Nanobody replacements against a Rhizobium giardinii hemerythrin-like protein

The target is the hemerythrin-like domain-containing protein of Rhizobium giardinii.

Target sequence: MHERKLTLCSTLEDIADSLPERVERLTCLTVASALLPLLHHAHHLEETIIFPAYDALPDATKAAGTTQRLRIEHVEDECFADELTEILFKIGREGEVANAEMFGFMLRGFFEGTRRHIAFESEHIAPIVRAAFAKAPHEI

Starting nanobody binder, numbered sequentially rather than by an antibody scheme: QVQLQESGGGLVQAGGSLRLSCAASGSISSRNFAGWYRQAPGKQREFVAISRRTRTRYAGSVKGRFTISRDNAKNTVYLQMNSLEPEDTAVYYCNVRKDKVDYWGQGTQVTVSA

A model of the two together, with the target as the first chain:
């Protein structure tokens, strides 16, 4: 799921770099259709499997409140993505970019925030959960 | 630095309504995330509703029953809760994200009796 989210971030960055004159309408429609479904699936997997496994670990091996903060970021990212999706659909269907500077800042805020979120999970959550599964693989 | 104060909690019978308020000590912009979370005894804090600019999102379990709204001139966030169910019993927390920091209120108890 992280690779698909990072690929989507790269596409959003390309859109941001193309504003306002070089924006491709089909790309905007494609991303607008894919963004929220991808986030919902990724966040659902993390919140139902990964975060509970992390939270079950002994307190000495984890930072308190870490997954609670990540769950909040998921909610905020989905809210942000809903806003981007509406703008992307409008650009794709109508071809006009109403406020290119503001939209560019929104896109960059989103994909940079998403990259940081993924980096944190890859560095601080995934290794600890993987190590826990390796110790007790027969309990699955 | 933002300080948040919730109010409006209480005891209500199933099917009833409550309106929660969250007053912020500092200015909050429409561009800041503002939301409501809840925590029942022995459970993790869970998302209820969030607002930014003209967007609102809700947890599936409250969609259609709860409405988040904001009055940015009064630095206040609201949660209208209708058709309350016993499963809605929890401490409700207000949250605002400003300057990449999450601020929380102390919480207000909502208890829904059968």
């Amino acid at each position: 799921m992280h690779e698909r989210k990072l690929t989507l971030c790269s596409t959003l960055e390309d859109i941001a770099d193309s504003l306002p004159e070089r924006v491709e309408r089909l790309t905007c429609l494609t991303v607008a259709s894919a963004l929220l479904p991808l986030l919902h699936h990724a966040h659902h997997l993390e919140e139902t499997i990964i975060f509970p496994a992390y939270d079950a670990l002994p307190d000495a091996t984890k930072a308190a409140g870490t997954t609670q903060r990540l769950r909040i970021e998921h909610v905020e990212d989905e809210c942000f993505a809903d806003e981007l999706t509406e703008i992307l659909f409008k650009i794709g269907r109508e071809g006009e970019v109403a406020n290119a500077e503001m939209f560019g800042f929104m896109l960059r805020g989103f994909f940079e925030g998403t990259r940081r979120h993924i980096a944190f999970e890859s560095e601080h959550i995934a290794p600890i959960v993987r190590a826990a599964f390796a110790k007790a693989p027969h309990e699955i | 630095q933002v300080q948040l104060q919730e109010s409006g909690g209480g005891l209500v019978q199933a099917g009833g309504s409550l309106r929660l308020s969250c007053a912020a000590s500092g200015s909050i912009s429409s561009r800041n995330f503002a939301g409501w979370y809840r925590q029942a005894p022995g459970k993790q804090r869970e998302f209820v509703a969030i607002s930014r600019r003209t967007r609102t999102r809700y947890a599936g379990s409250v969609k259609g029953r709860f409405t988040i709204s904001r009055d940015n001139a009064k630095n206040t966030v609201y949660l209208q809760m209708n058709s309350l169910e016993p499963e809605d019993t929890a401490v409700y927390y207000c949250n605002v994200r400003k300057d990449k920091v999450d601020y929380w209120g102390q919480g207000t108890q909502v208890t829904v009796s059968a």

All structures and binding outcomes here are computed predictions, not laboratory measurements.

Design 1. Q: In the binder's CDR2 loop, Arg52 forms a salt bridge with target Glu83, while Arg55 lies against Glu83 and pairs with target Glu86. Is p.Arg52Tyr/p.Arg55Tyr expected to enhance or reduce affinity? A: It is expected to reduce it greatly, so the starting design remains the running best. No reliable binding pose emerges. Removing two positive charges from an acidic patch is a plausible cause, though their shares are not separated here.

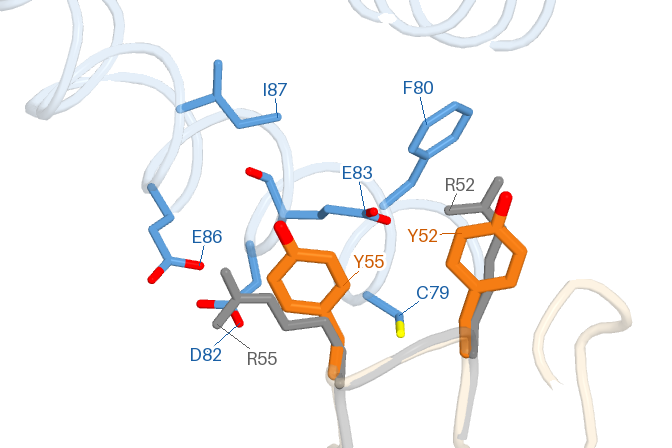
p.Arg52Tyr/p.Arg55Tyr is overlaid on the earlier pose, with old side chains gray, new ones orange and target residues, including Glu83 and Glu86, blue. The close-ups each come from a single predicted structure, whose polar contacts are dashed; only those that persist from model to model count as bonds in the text.

Design 2. Q: Binder Arg57, in CDR2, rests on target Glu78 and Cys79 and forms a salt bridge with Glu78. Is predicted binding lower or higher after p.Arg57Trp? A: Much lower, and the replacement is dropped. The binder cannot be placed with confidence, perhaps because tryptophan adds bulk and cannot pair with the glutamate's charge.

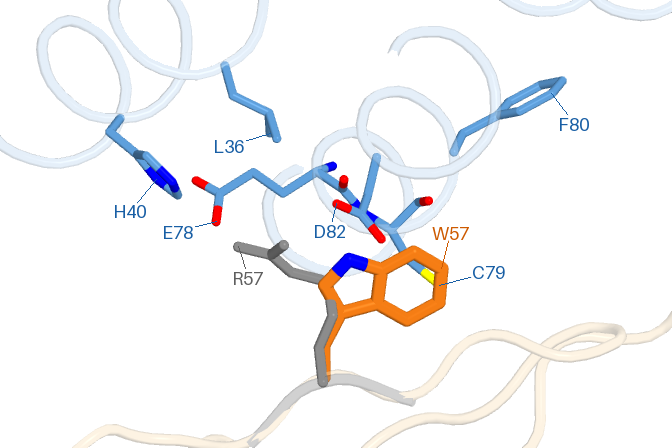
p.Arg57Trp is overlaid on the earlier pose near target Glu78, Cys79 and Asp82.

Design 3. Q: Binder Phe33, in CDR1, sits against target Glu76 and Cys79. Suppose p.Phe33Trp is introduced: what happens to binding? A: It is predicted to weaken sharply, so Phe33 stays. The pose becomes uncertain, suggesting that the larger ring fits poorly against this helix.

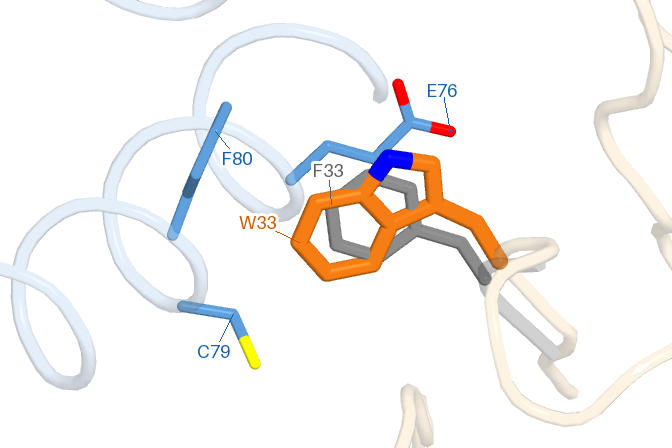
p.Phe33Trp is shown with target Glu76, Cys79 and Phe80.

Design 4. Q: Binder Arg55 touches target Glu83 and pairs with Glu86. What is the net effect of altering the running best by p.Arg55Tyr alone? A: A net loss in predicted binding, and Arg55 stays. There is no dependable pose, plausibly for want of the salt bridge. The loss is smaller than in design 1, hinting that binder Tyr52 adds to the damage there.

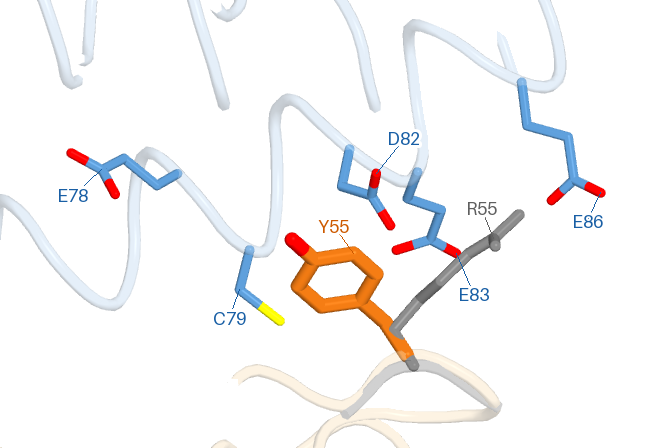
p.Arg55Tyr is overlaid on the earlier pose near target Asp82, Glu83 and Glu86.

Design 5. Q: Binder Arg53, in CDR2, forms a salt bridge with target Glu83. Is p.Arg53Met expected to be affinity-enhancing or affinity-reducing? A: It is expected to be neither, and is not kept. Methionine only grazes Glu83, so this salt bridge seems dispensable in the starting design.

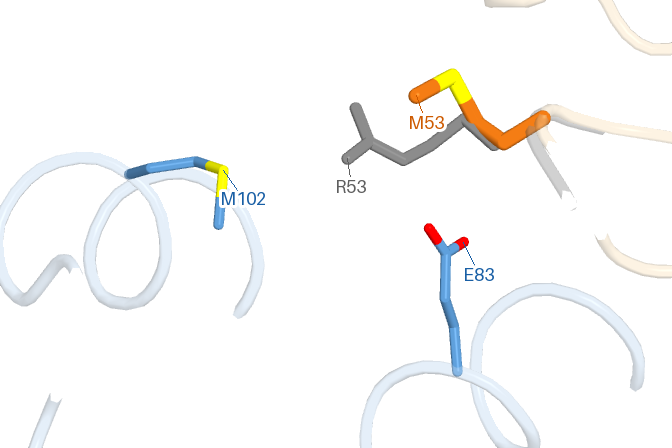
p.Arg53Met is shown with target Glu83 and Met102.

Design 6. Q: Binder Ile50, in CDR2, nestles against target Val75, Glu76 and Cys79. Is predicted binding lower or higher after p.Ile50Lys? A: Essentially the same, and Ile50 stays. The binder adopts a different pose, with lysine touching Val75 and Cys79. Its hydrocarbon stem may stand in for isoleucine, while its charge gains no salt bridge.

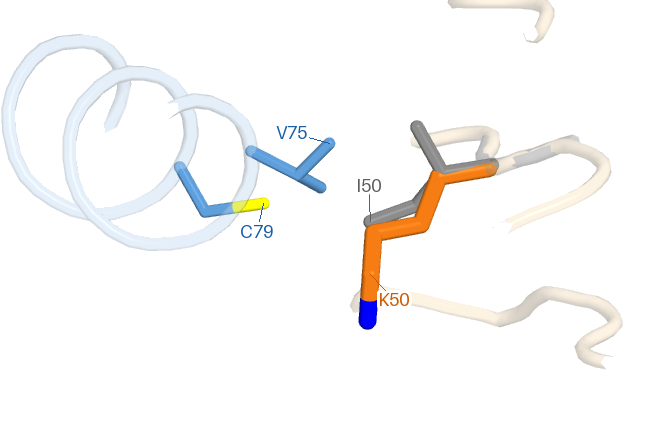
p.Ile50Lys is shown near target Val75 and Cys79, with the old binder overlaid on the new pose.

Design 7. Q: Binder Phe33 leans on target Glu76 and Cys79. Suppose the binder receives p.Phe33Arg: what happens to binding? A: It is predicted to become far weaker, and the replacement is discarded. No trustworthy pose results. Despite the nearby glutamate, this site may need a compact ring more than a positive charge.

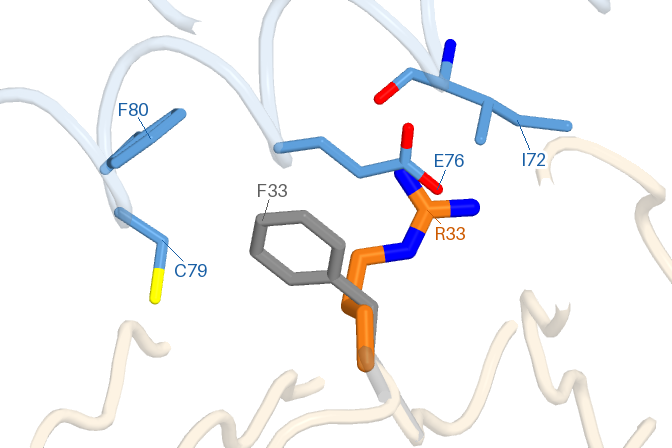
p.Phe33Arg is overlaid on the earlier pose near target Glu76, Cys79 and Phe80.

Design 8. Q: Binder Arg55 lies along target Glu83 and bridges to Glu86. What is the net effect of p.Arg55Lys? A: A net gain in predicted binding, making this the running best. Lysine contacts target Asp82, Glu83 and Glu86, with salt bridges to Asp82 and Glu86. Binder Arg57 also gains a bridge to Asp82, and binder Arg53 settles against Glu83. The shorter positive side chain probably suits this acidic cluster better.

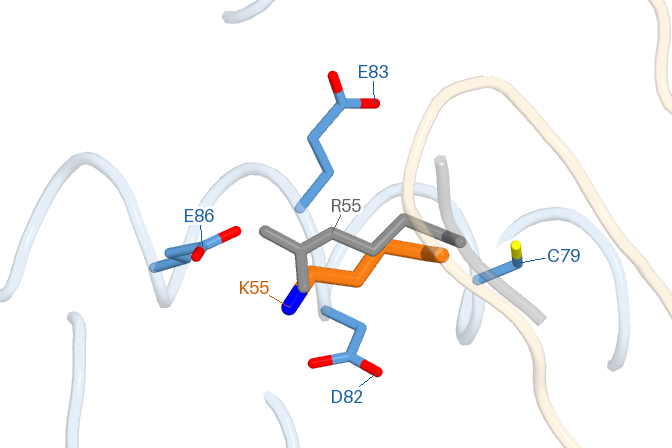
p.Arg55Lys is shown with target Asp82, Glu83 and Glu86.

Design 9. Q: Binder Arg52 pairs with target Glu83. Is p.Arg52Glu expected to enhance or reduce affinity? A: It is expected to reduce it, so Arg52 stays. The binder shifts to another pose, with the new glutamate against target Phe105. Repulsion from Glu83 may drive the move.

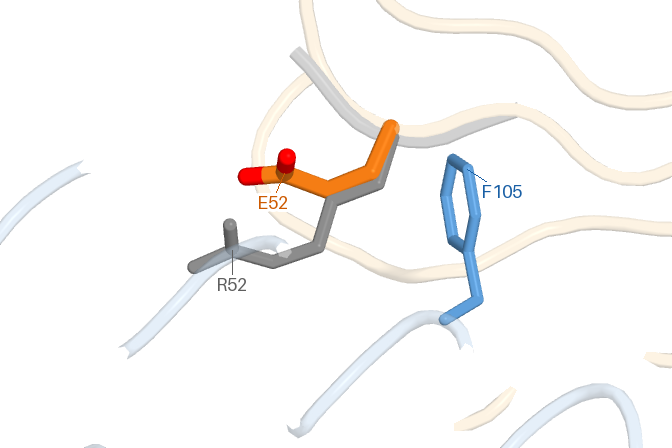
p.Arg52Glu is shown near target Phe105, with the old binder overlaid on the new pose.

Design 10. Q: Binder Phe33 contacts target Glu76 and Cys79. Is predicted binding lower or higher after p.Phe33His? A: Neither, so the running best is unchanged. Histidine rests on Glu76 and hydrogen-bonds to its backbone, which may offset the lost Cys79 contact.

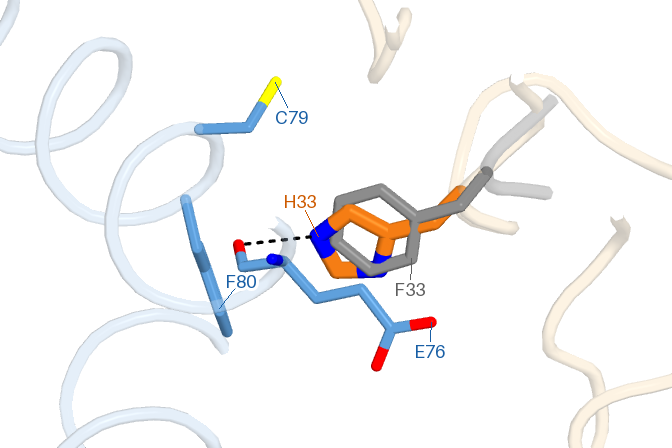
p.Phe33His is shown with target Glu76, Cys79 and Phe80.

Design 11. Q: Binder Phe33 meets target Glu76 and Cys79, while binder Asn95, in CDR3, only brushes Glu76. Suppose p.Phe33Leu/p.Asn95Ser is introduced: what happens to binding? A: It is predicted to fall steeply, and neither replacement is kept. Leucine retains both contacts, and serine makes no lasting one. Binder Arg57 loses its bridge to target Asp82, which may contribute, although binder Arg97 also escapes the like charge of target Arg69. These contacts do not fully explain so large a loss, and neither replacement can be singled out.

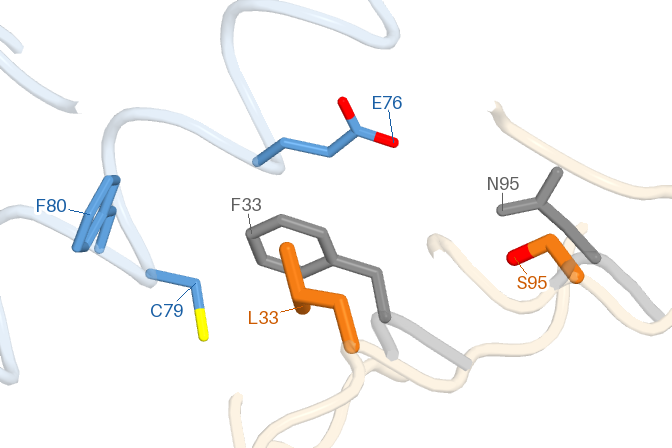
p.Phe33Leu/p.Asn95Ser is shown with target Glu76, Cys79 and Phe80.

Design 12. Q: Binder Ile50 touches target Val75, Glu76 and Cys79, and binder Lys55 bridges to target Asp82 and Glu86. What is the net effect of p.Ile50Met/p.Lys55His? A: A net loss in predicted binding, so the running best stands. Methionine keeps Val75 and Cys79, while histidine lies against target Asp82 and Glu83 and hydrogen-bonds to Glu86. Trading salt bridges for a hydrogen bond may be the cost, but methionine could share the blame.

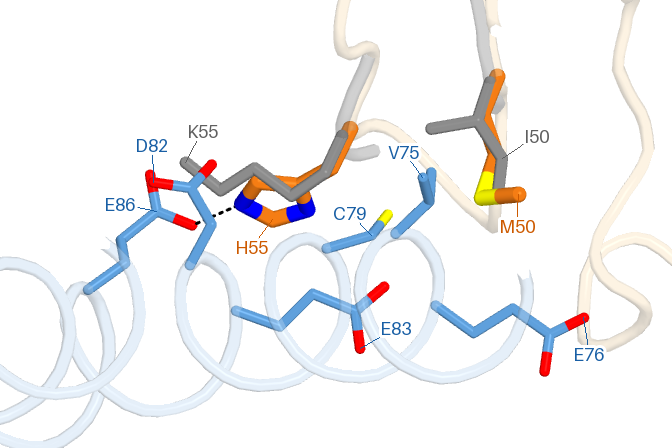
p.Ile50Met/p.Lys55His is shown with target Val75, Cys79, Asp82 and Glu86.

Design 13. Q: Binder Asp102, in CDR3, sits close to target Glu76, which is also negative. Is p.Asp102Asn expected to be affinity-enhancing or affinity-reducing? A: It is expected to be enhancing, and joins Lys55 in the running best. Asparagine scarcely touches target Ile72 and Glu76, and binder Arg97 is no longer near target Arg69. The gain probably reflects relief of charge repulsion by a neutral side chain of similar size.

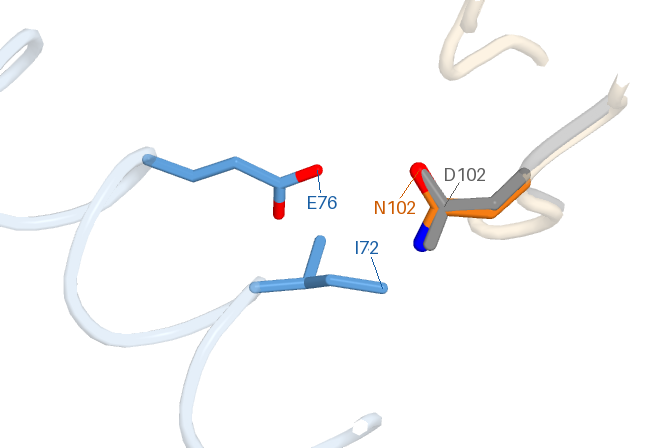
p.Asp102Asn is shown with target Ile72 and Glu76.

Design 14. Q: Binder Arg53 now lies against target Glu83 as well as pairing with its charge. Is predicted binding lower or higher after p.Arg53Leu? A: Much lower, so Arg53 stays. Leucine hardly reaches Glu83, and binder Lys55 loses its bridge to target Asp82. Since methionine is tolerated in design 5, charge alone is an unlikely explanation. Leucine's branched shape may fit poorly, or Arg53 may matter more in this background.

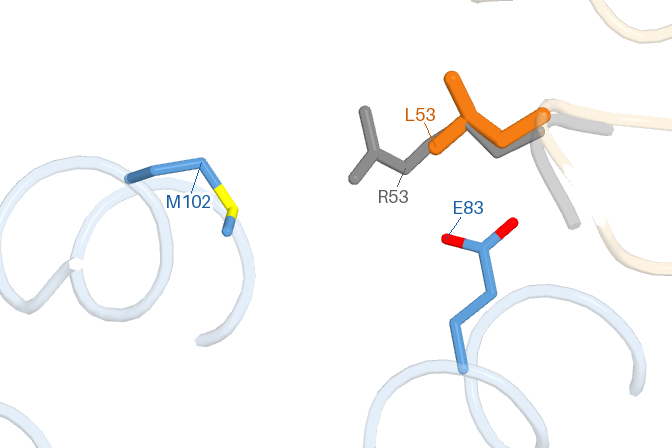
p.Arg53Leu is shown with target Glu83 and Met102.

Design 15. Q: Binder Asp99, in CDR3, has no consistent contact with the target. Suppose p.Asp99Gly is introduced: what happens to binding? A: Little change is predicted, and Asp99 stays. Glycine makes no lasting contact either, though binder Phe33 now reaches target Phe80. Removing a negative charge seems to achieve little when it does not face the target's acids.

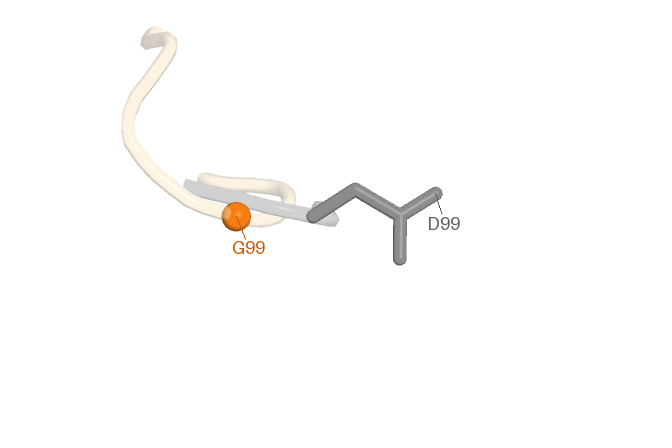
p.Asp99Gly is shown with no target residue close enough to draw.

Design 16. Q: Binder Arg52 pairs with target Glu83, and binder Arg97, in CDR3, rests on and pairs with target Glu76. What is the net effect of p.Arg52Phe/p.Arg97Lys? A: A net gain in predicted binding, and both replacements are kept. Phenylalanine lies against target Cys79 and Phe80, while lysine preserves the Glu76 contacts. Binder Phe33 trades Cys79 for Phe80, and the backbone of binder Thr54 hydrogen-bonds to Glu83. Binder Arg53 loses its Glu83 salt bridge but reaches target Met106. Added nonpolar contact may outweigh the lost bridges, though neither replacement is tested alone.

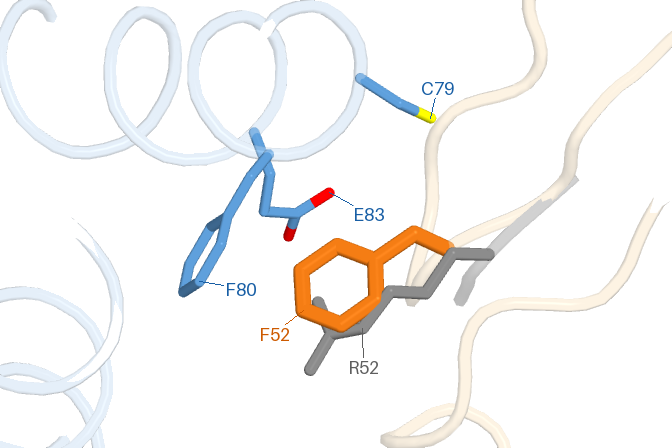
p.Arg52Phe is shown with target Cys79, Phe80 and Glu83.

The overall best is design 16, which carries p.Arg52Phe/p.Arg55Lys/p.Arg97Lys/p.Asp102Asn. Its interface is modelled with confidence, and its predicted binding is far better than the starting design's.

Final sequence: QVQLQESGGGLVQAGGSLRLSCAASGSISSRNFAGWYRQAPGKQREFVAISFRTKTRYAGSVKGRFTISRDNAKNTVYLQMNSLEPEDTAVYYCNVKKDKVNYWGQGTQVTVSA

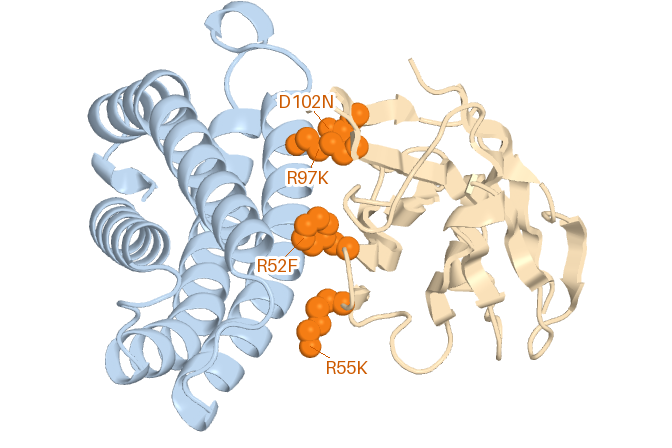
The final complex shows the target in pale blue, the binder in pale orange and the replaced side chains as orange spheres.

The predictions favor a binder that meets this target's acidic helical face with well-placed positive charges: binder Lys55 at target Asp82 and Glu86, Arg57 at Glu78 and Asp82, and lysine or arginine at position 97 facing Glu76. Binder position 102, also near Glu76, does better as neutral asparagine than as aspartate.

They also favor nonpolar cover for target Ile72, Val75, Cys79 and Phe80. The binder's framework residues Tyr37, Phe47 and Trp104, never varied here, supply part of it alongside Ile50. Binder position 33 suits a single ring, phenylalanine or histidine, and Phe52 is favored at least together with Lys97.

In the binder, the predictions argue against tryptophan or arginine at 33, glutamate at 52, leucine at 53, tyrosine at 55 and tryptophan at 57.